# Designing a helical minibinder against a putative LAGLIDADG homing endonuclease

Target sequence: MIKNVQNVGSYHQNTPMDIGSYITGFVDGEGCFCISFSQRAKFKTGLEVRPSFSISQNKRSLKALQSVQEYFQCGGLRYSKKDQTYKYEVRSLRDLRKYVIPHFEKYPLQTSKSADFKIFAWICRQIAASKHLNRDFLEEIIEQAYQMNGSGKRKYTKTKLLQVLGKMKI

Starting binder sequence: MREARERFRDFLRRVFRMLFDIYPELARFEEKADGSGRPEIQRALSVVSSMIVEVRRALRRARS

Backbone model:
């Protein structure tokens, strides 16, 4: 017997997978946890580190991304005409820590992205605690980020980033 | 001499992995704790992160 589903009570038409598990499965297949670095001479370390979480889908799957956006209660949707894809992305550290990371701690990933998430979450916590302003912690952040398999393309080599850190006055 | 150095490095790698595996477990306690317990858990998370950094530094020194 099926019934409502649309926000009426806590009913499920029974399935071994609830919405939280569905979201994790989707991200296991399509998501990207990314740690990006930029050279910024005005920063004491010479580097800026930025986390992001994203999912790209073709035009026909826009509704899936809208459901993800609604589930996490954060993030933006952008359209790429060149690739004919939509991209859901969360870049706000506050939103990553409040909505995205807690989800995957409750509904763990099961592919190689589980290891990437562990690194991603640790890095986000260091940034939130301003540990990324410390040379030794930023060096470890770089080491961990460069062990991630799915963090997107890299603008700089690890060696280049470590050289920038070596010029830091502390 | 060199064999003992390699055994020490292997031990440090194991310690490093253990610390990094423990960290998310601690983070889950912070997620579930009420407000009164969070500062203590946050301090523990900070200590574990500091240990991760120091073990990495020790690994680098053990190479040479």
């Amino acid at each position: 017997m099926i019934k409502n589903v649309q926000n009426v009570g806590s009913y499920h038409q029974n399935t071994p997978m609830d919405i939280g598990s569905y979201i994790t499965g989707f991200v296991d297949g399509e998501g990207c946890f990314c740690i990006s670095f930029s050279q910024r001479a005005k920063f004491k370390t010479g580097l800026e580190v930025r986390p992001s979480f994203s999912i790209s889908q073709n035009k026909r799957s826009l509704k899936a991304l809208q459901s993800v956006q609604e589930y996490f209660q954060c993030g933006g949707l952008r359209y790429s005409k060149k690739d004919q894809t939509y991209k859901y992305e969360v870049r706000s550290l506050r939103d990553l820590r409040k909505y995205v990371i807690p989800h995957f701690e409750k509904y763990p990933l099961q592919t190689s992205k589980s290891a990437d998430f562990k690194i991603f979450a640790w890095i986000c916590r260091q940034i939130a605690a301003s540990k990324h302003l410390n040379r030794d912690f930023l060096e470890e952040i770089i080491e961990q980020a460069y062990q991630m398999n799915g963090s997107g393309k890299r603008k700089y080599t690890k060696t280049k980033l470590l050289q920038v850190l070596g010029k830091m006055k502390i | 001499m060199r064999e003992a150095r390699e055994r020490f490095r292997d031990f440090l790698r194991r310690v490093f992995r253990m610390l990094f595996d423990i960290y998310p477990e601690l983070a889950r306690f912070e997620e579930k704790a009420d407000g009164s317990g969070r500062p203590e858990i946050q301090r523990a998370l900070s200590v574990v992160s500091s240990m991760i950094v120091e073990v990495r530094r020790a690994l680098r020194r053990a190479r040479s």

The site was a helical face of the target. Trp122 and Phe137 offered aromatic surface, with basic Lys118 and Arg125 on one side and acidic Asp136, Glu139, Glu140 and Glu143 on the other. The 64-residue binder met it with two helices and their connecting loop. Below, residues numbered above 100 are the target's, and the rest are the binder's.

Every structure and outcome here was computed, not measured. Each trial changed the best design so far, called the incumbent, and was compared with it.

## The polar contacts

Trial 1 was Arg28→Met/Ser49→Gln/Arg60→Lys. Arg28 had rested on Glu105, Ser49 had hydrogen-bonded to Trp122 and Gln126 beside Phe137, and Arg60 had formed salt bridges with Glu139 and Glu143. Predicted binding fell below the incumbent's, and the variant could not be placed reliably. Glutamine may have been too long for the serine's niche, though any of the changes could have been responsible.

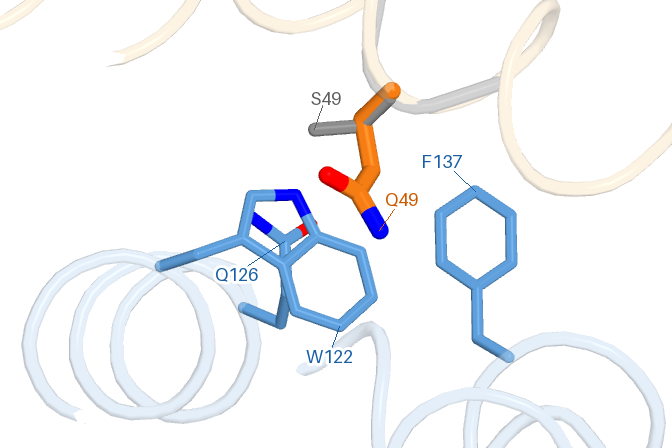
Ser49→Gln, overlaid on the earlier pose near Trp122, Gln126 and Phe137, with the old side chain gray, the new one orange and target residues blue. In every panel, a dashed line is a polar contact in that particular model; some don't hold up in repeat predictions, and the text doesn't count them.

Trial 2, Asp21→Gln, removed the helix 1 charge that paired with Lys118. The binder was predicted to grip the target about as well as before. Gln21 found no lasting partner and neighboring contacts shifted, suggesting that the salt bridge was dispensable. The incumbent stayed.

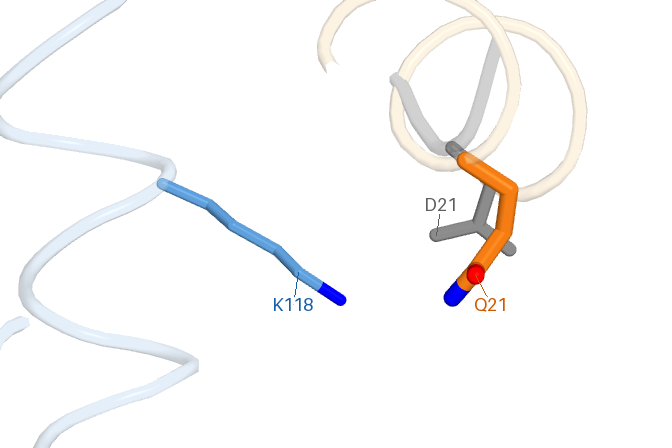
Asp21→Gln beside the target's Lys118.

Trial 3, Asp21→Asn/Arg28→Ala/Arg60→Met, neutralized the partners of Lys118, Glu105 and the Glu139/Glu143 pair. The modelled binder held the target less firmly, with no dependable pose. Since position 21 had tolerated an amide, losing one or both arginines was the likelier cause.

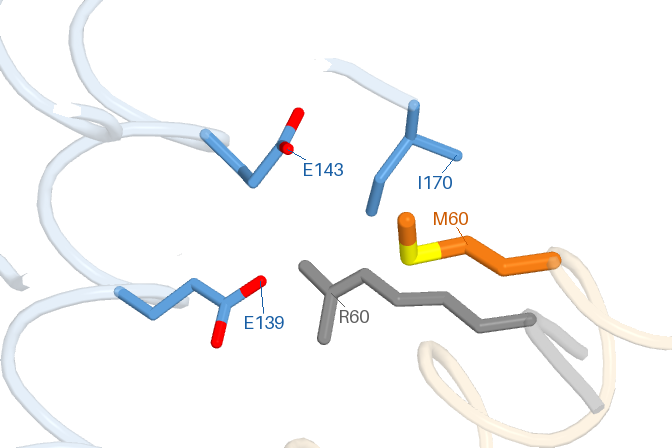
Arg60→Met near Glu139, Glu143 and Ile170.

## The nonpolar contacts

Trial 4, Val53→Asn, replaced a helix 2 residue nestled against Asp136, Phe137 and Glu140. The variant was predicted to associate less readily than the incumbent, and its position was uncertain. An amide of similar size probably paid to shed water without matching valine's nonpolar fit against Phe137.

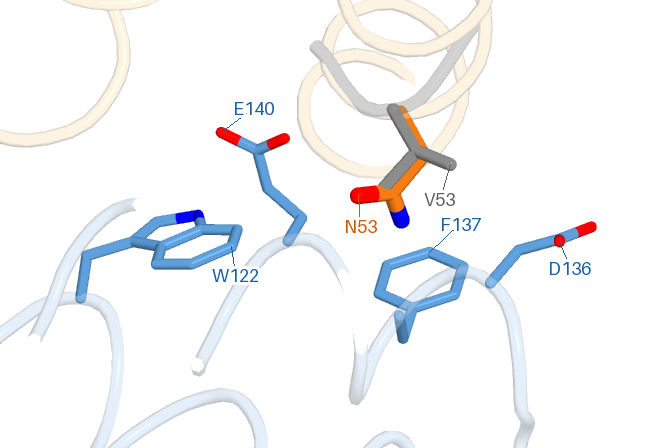
Val53→Asn, overlaid on the earlier pose among Trp122, Asp136, Phe137 and Glu140.

Trial 5, Phe16→Ala, removed a helix 1 ring that lay against Glu140. The result was a loss in predicted binding, and no clear complex emerged. A methyl group presumably left a gap where the ring had covered the glutamate's carbon chain.

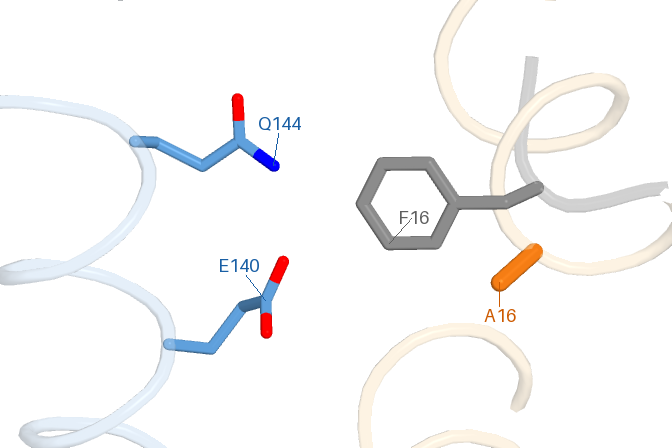
Phe16→Ala opposite Glu140 and Gln144.

Trial 6 was Phe20→Leu/Arg28→Glu/Glu31→Thr. Phe20 had sat among Lys118, Ile119, Trp122 and Gln144, Arg28 on Glu105, and Glu31 against Pro102, near the like-charged Glu105. The computed grip weakened, and the pose was unresolved. Both a smaller residue at 20 and a new acid facing Glu105 were plausible liabilities.

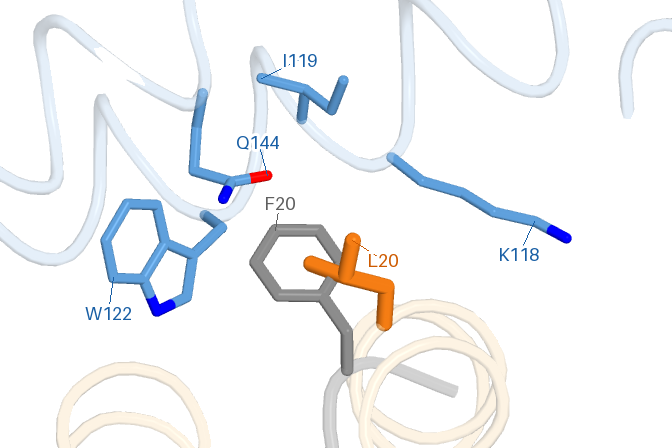
Phe20→Leu among Lys118, Ile119, Trp122 and Gln144.

## The rim around Arg125

Trial 7 was Pro24→Glu/Glu30→Asp/Ser50→Ala. Pro24 had leaned on Lys118, the loop's Glu30 had paired with Arg125, and Ser50 had grazed Lys131 and Phe137. The binder was predicted to hold less firmly and had no trustworthy placement. The shorter aspartate may have struggled to reach Arg125, or replacing proline may have reshaped helix 1.

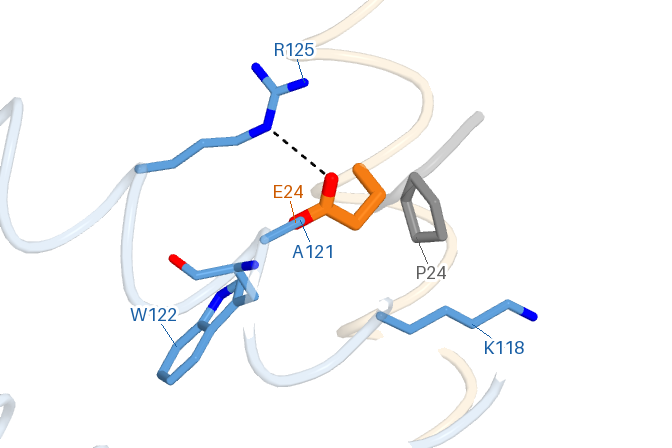
Pro24→Glu near Lys118, Ala121, Trp122 and Arg125.

Trial 8, Ala27→Met/Leu45→Phe/Ser49→Gln, enlarged Ala27, which brushed Glu105 and Arg125, Leu45, which brushed Arg125, and Ser49, the partner of Trp122 and Gln126. The variant was expected to associate less readily, and its pose was in doubt. Gln49 had now appeared in two weaker variants, consistent with crowding, but was never tested alone.

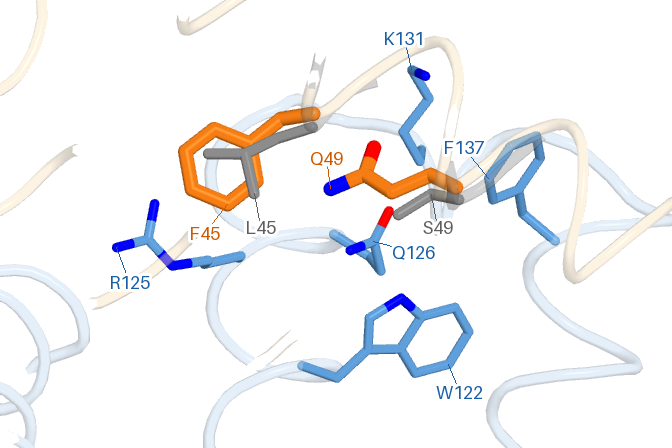
Ser49→Gln/Leu45→Phe, overlaid on the earlier pose near Trp122, Arg125, Gln126 and Phe137.

Trial 9 made only Ala27→His, at that glancing contact with Glu105 and Arg125. Predicted binding declined, with no settled arrangement of the chains. Together with the Met27 variant, this suggested that alanine's light contact did not mean there was room to spare.

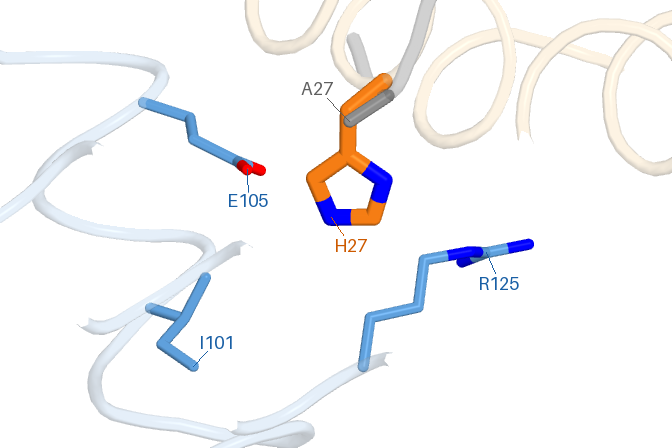
Ala27→His near Ile101, Glu105 and Arg125.

## The acidic patch and its neighbors

Trial 10, Arg56→Gly, deleted a helix 2 side chain that lay along Glu140 and formed a salt bridge with it. The binder was predicted to grip far better, and the variant became the incumbent. Gly56 scarcely met Glu140, but Arg60 took over the salt bridge, Phe16 reached Gln144, and Ile52 moved from Glu140 to Trp122. Arg57 stopped resting on Asp136 while keeping its charge pairing. Glycine usually destabilizes a helix, so the gain probably came from removing bulk that had kept the surfaces from settling together.

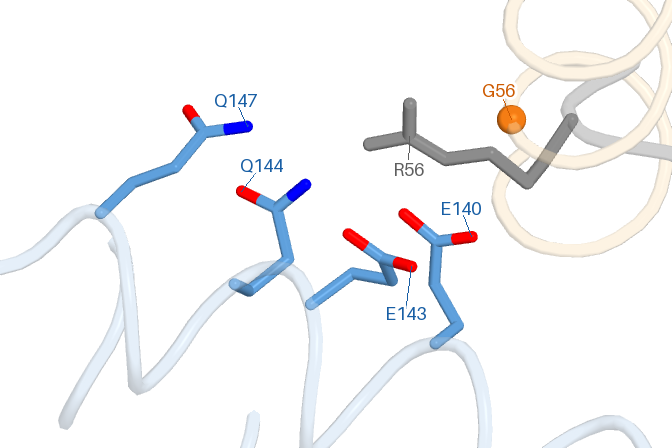
Arg56→Gly opposite Glu140, Glu143, Gln144 and Gln147.

Trial 11 was Phe16→Ser/Pro39→Arg/Ile52→Phe. Phe16 had covered Glu140 and Gln144, Pro39 had no regular target contact, and Ile52 had touched Trp122. The modelled binder held on about as firmly, so the incumbent stayed. Ser16 and Arg39 made no persistent contacts, while Phe52 spanned Trp122, Glu140 and Gln144. The new ring apparently filled in for the old one from the other helix, which could explain why shrinking position 16 was tolerated here but not in trial 5.

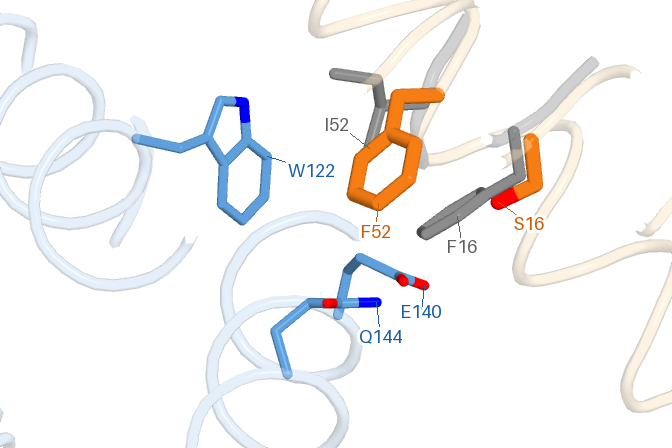
Ile52→Phe/Phe16→Ser near Trp122, Glu140 and Gln144.

Trial 12, Asp21→Tyr/Ser50→Thr/Arg57→Lys, changed the salt-bridge partners of Lys118 and Asp136 and a serine that skimmed Phe137. The variant was predicted to associate about as readily as the incumbent and was not kept. Tyr21 engaged nothing consistently, Thr50 still only skimmed Phe137, and Lys57 kept the salt bridge while also lying against Asp136. Position 21 again looked permissive, and either basic residue seemed adequate at 57.

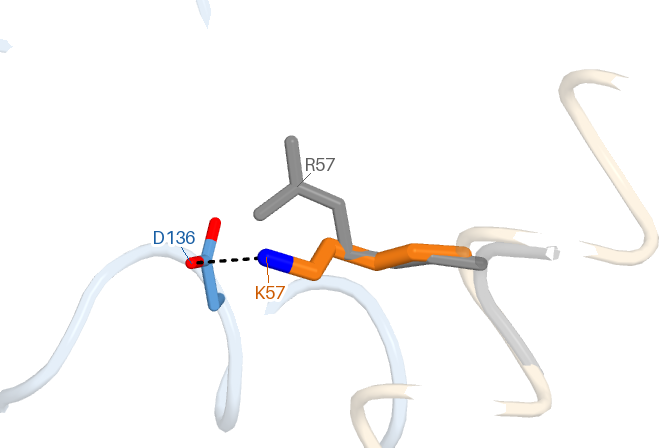
Arg57→Lys beside Asp136.

## The surface around Trp122 and Phe137

Trial 13 was Tyr23→Met/Val53→Asn/Arg57→Tyr. Tyr23 had lain against Trp122 and Arg125 and hydrogen-bonded to Gln126, Val53 had contacted Asp136, Phe137 and Glu140, and Arg57 had paired with Asp136. The predicted loss in binding was large, and no reliable pose remained. Asn53 had already been unfavorable alone, and giving up the tyrosine's ring and hydroxyl and the charge at 57 may have added to the cost.

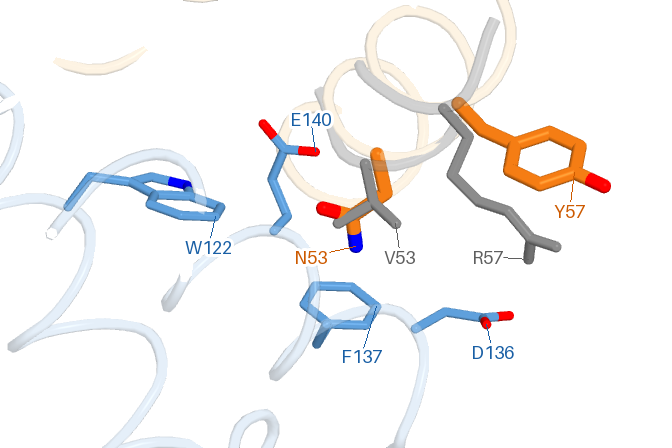
Val53→Asn/Arg57→Tyr, overlaid on the earlier pose near Trp122, Asp136, Phe137 and Glu140.

Trial 14 was Phe20→Met/Ile52→Phe/Val53→Arg. Phe20 had touched Lys118, Trp122 and Gln144, Ile52 had touched Trp122, and Val53 had sat on Phe137 and its acidic neighbors. The computed grip was far worse, and the binder's placement was unclear. Despite the nearby acids, arginine probably fitted poorly in valine's snug position, although the other changes could also have disrupted the packing.

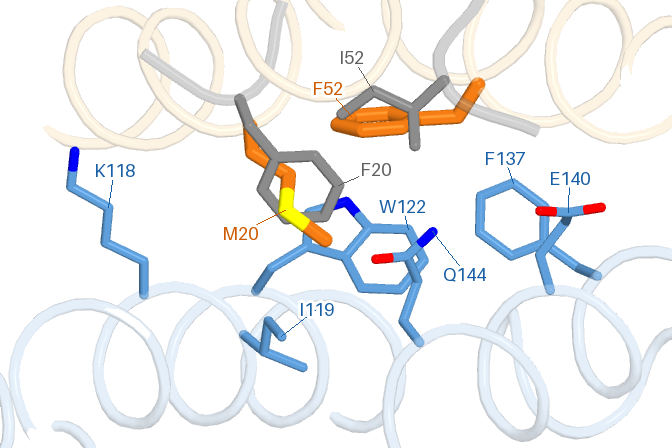
Phe20→Met/Ile52→Phe near Lys118, Trp122, Phe137, Glu140 and Gln144.

## The flanks of the interface

Trial 15 was Glu31→Asn/Leu45→Met/Arg57→Lys. In the incumbent, Glu31 paired with Arg125, Leu45 had no stable target contact, and Arg57 paired with Asp136. The binder was predicted to hold the target more firmly, and all three changes were carried forward. Asn31 disengaged, Met45 settled against Arg125, and Lys57 both touched and paired with Asp136. Ala27 and Arg28 lost their packing against Arg125 and Glu105, respectively. Flexible methionine may suit the arginine's carbon chain, especially as Lys57 had brought no evident gain in trial 12, but no change was isolated.

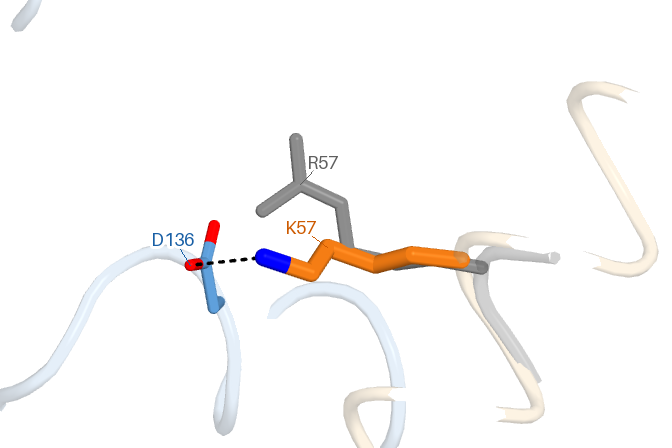
Arg57→Lys next to the target's Asp136.

Trial 16 was Arg28→Val/Ile52→Phe/Arg63→Glu. Arg28 had only grazed Glu105, Ile52 had rested on Trp122, and Arg63 had made no sustained contact. The variant was predicted to associate less readily and was set aside. Val28 still grazed Glu105, Glu63 stayed free, and Phe52 again reached Trp122, Glu140 and Gln144. Phe20, however, traded Trp122 and Gln144 for Ile119, and Asp21 lost its bridge to Lys118. With Phe16 still present, unlike in trial 11, the added ring may have crowded the interface, though the reduced positive charge could also have mattered.

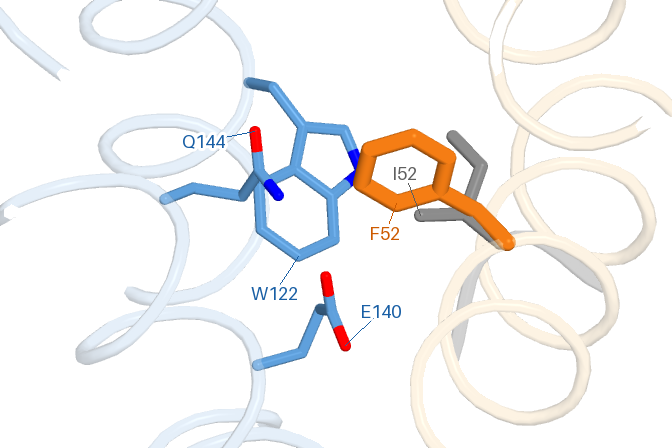
Ile52→Phe against Trp122, Glu140 and Gln144.

## What the target wants

The best design came from trial 15 and carried Glu31→Asn/Leu45→Met/Arg56→Gly/Arg57→Lys. It had a confidently modelled interface and was predicted to bind far better than the starting design.

Final binder sequence: MREARERFRDFLRRVFRMLFDIYPELARFENKADGSGRPEIQRAMSVVSSMIVEVGKALRRARS

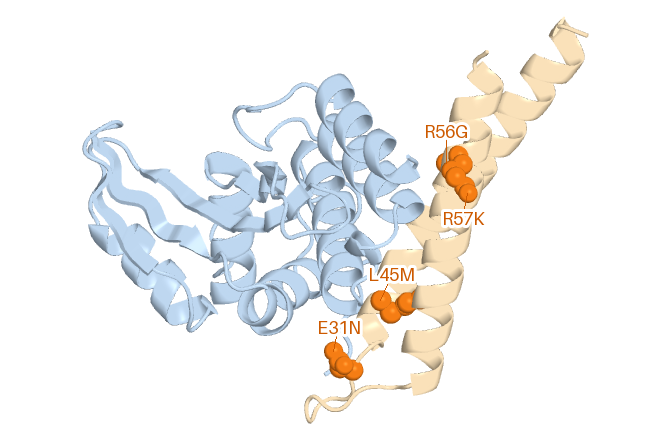
The whole final complex, with the target pale blue, the binder pale orange and side chains that differ from the start as orange spheres.

The predictions favored a close, largely nonpolar fit around Trp122 and Phe137, carried by the binder's Phe20, Tyr23, Ile52 and compact Val53. They also favored a ring over Glu140 and Gln144, supplied from position 16 or 52 but probably not both. Minimal bulk at 56 gave the largest predicted gain, although only glycine was tried there.

Around that core, the best design kept small Ser49 for hydrogen bonds to Trp122 and Gln126, Glu30 and Met45 against Arg125, and positive charges at 57 and 60 facing the acidic patch. Support for these came only from contacts and combined changes. The charge at 21 appeared optional.

The predictions argued against polar or charged residues at 53, bulk at 27 and probably 49, and removing Phe16 without a substitute. They also cautioned against keeping a long side chain merely because it makes a salt bridge.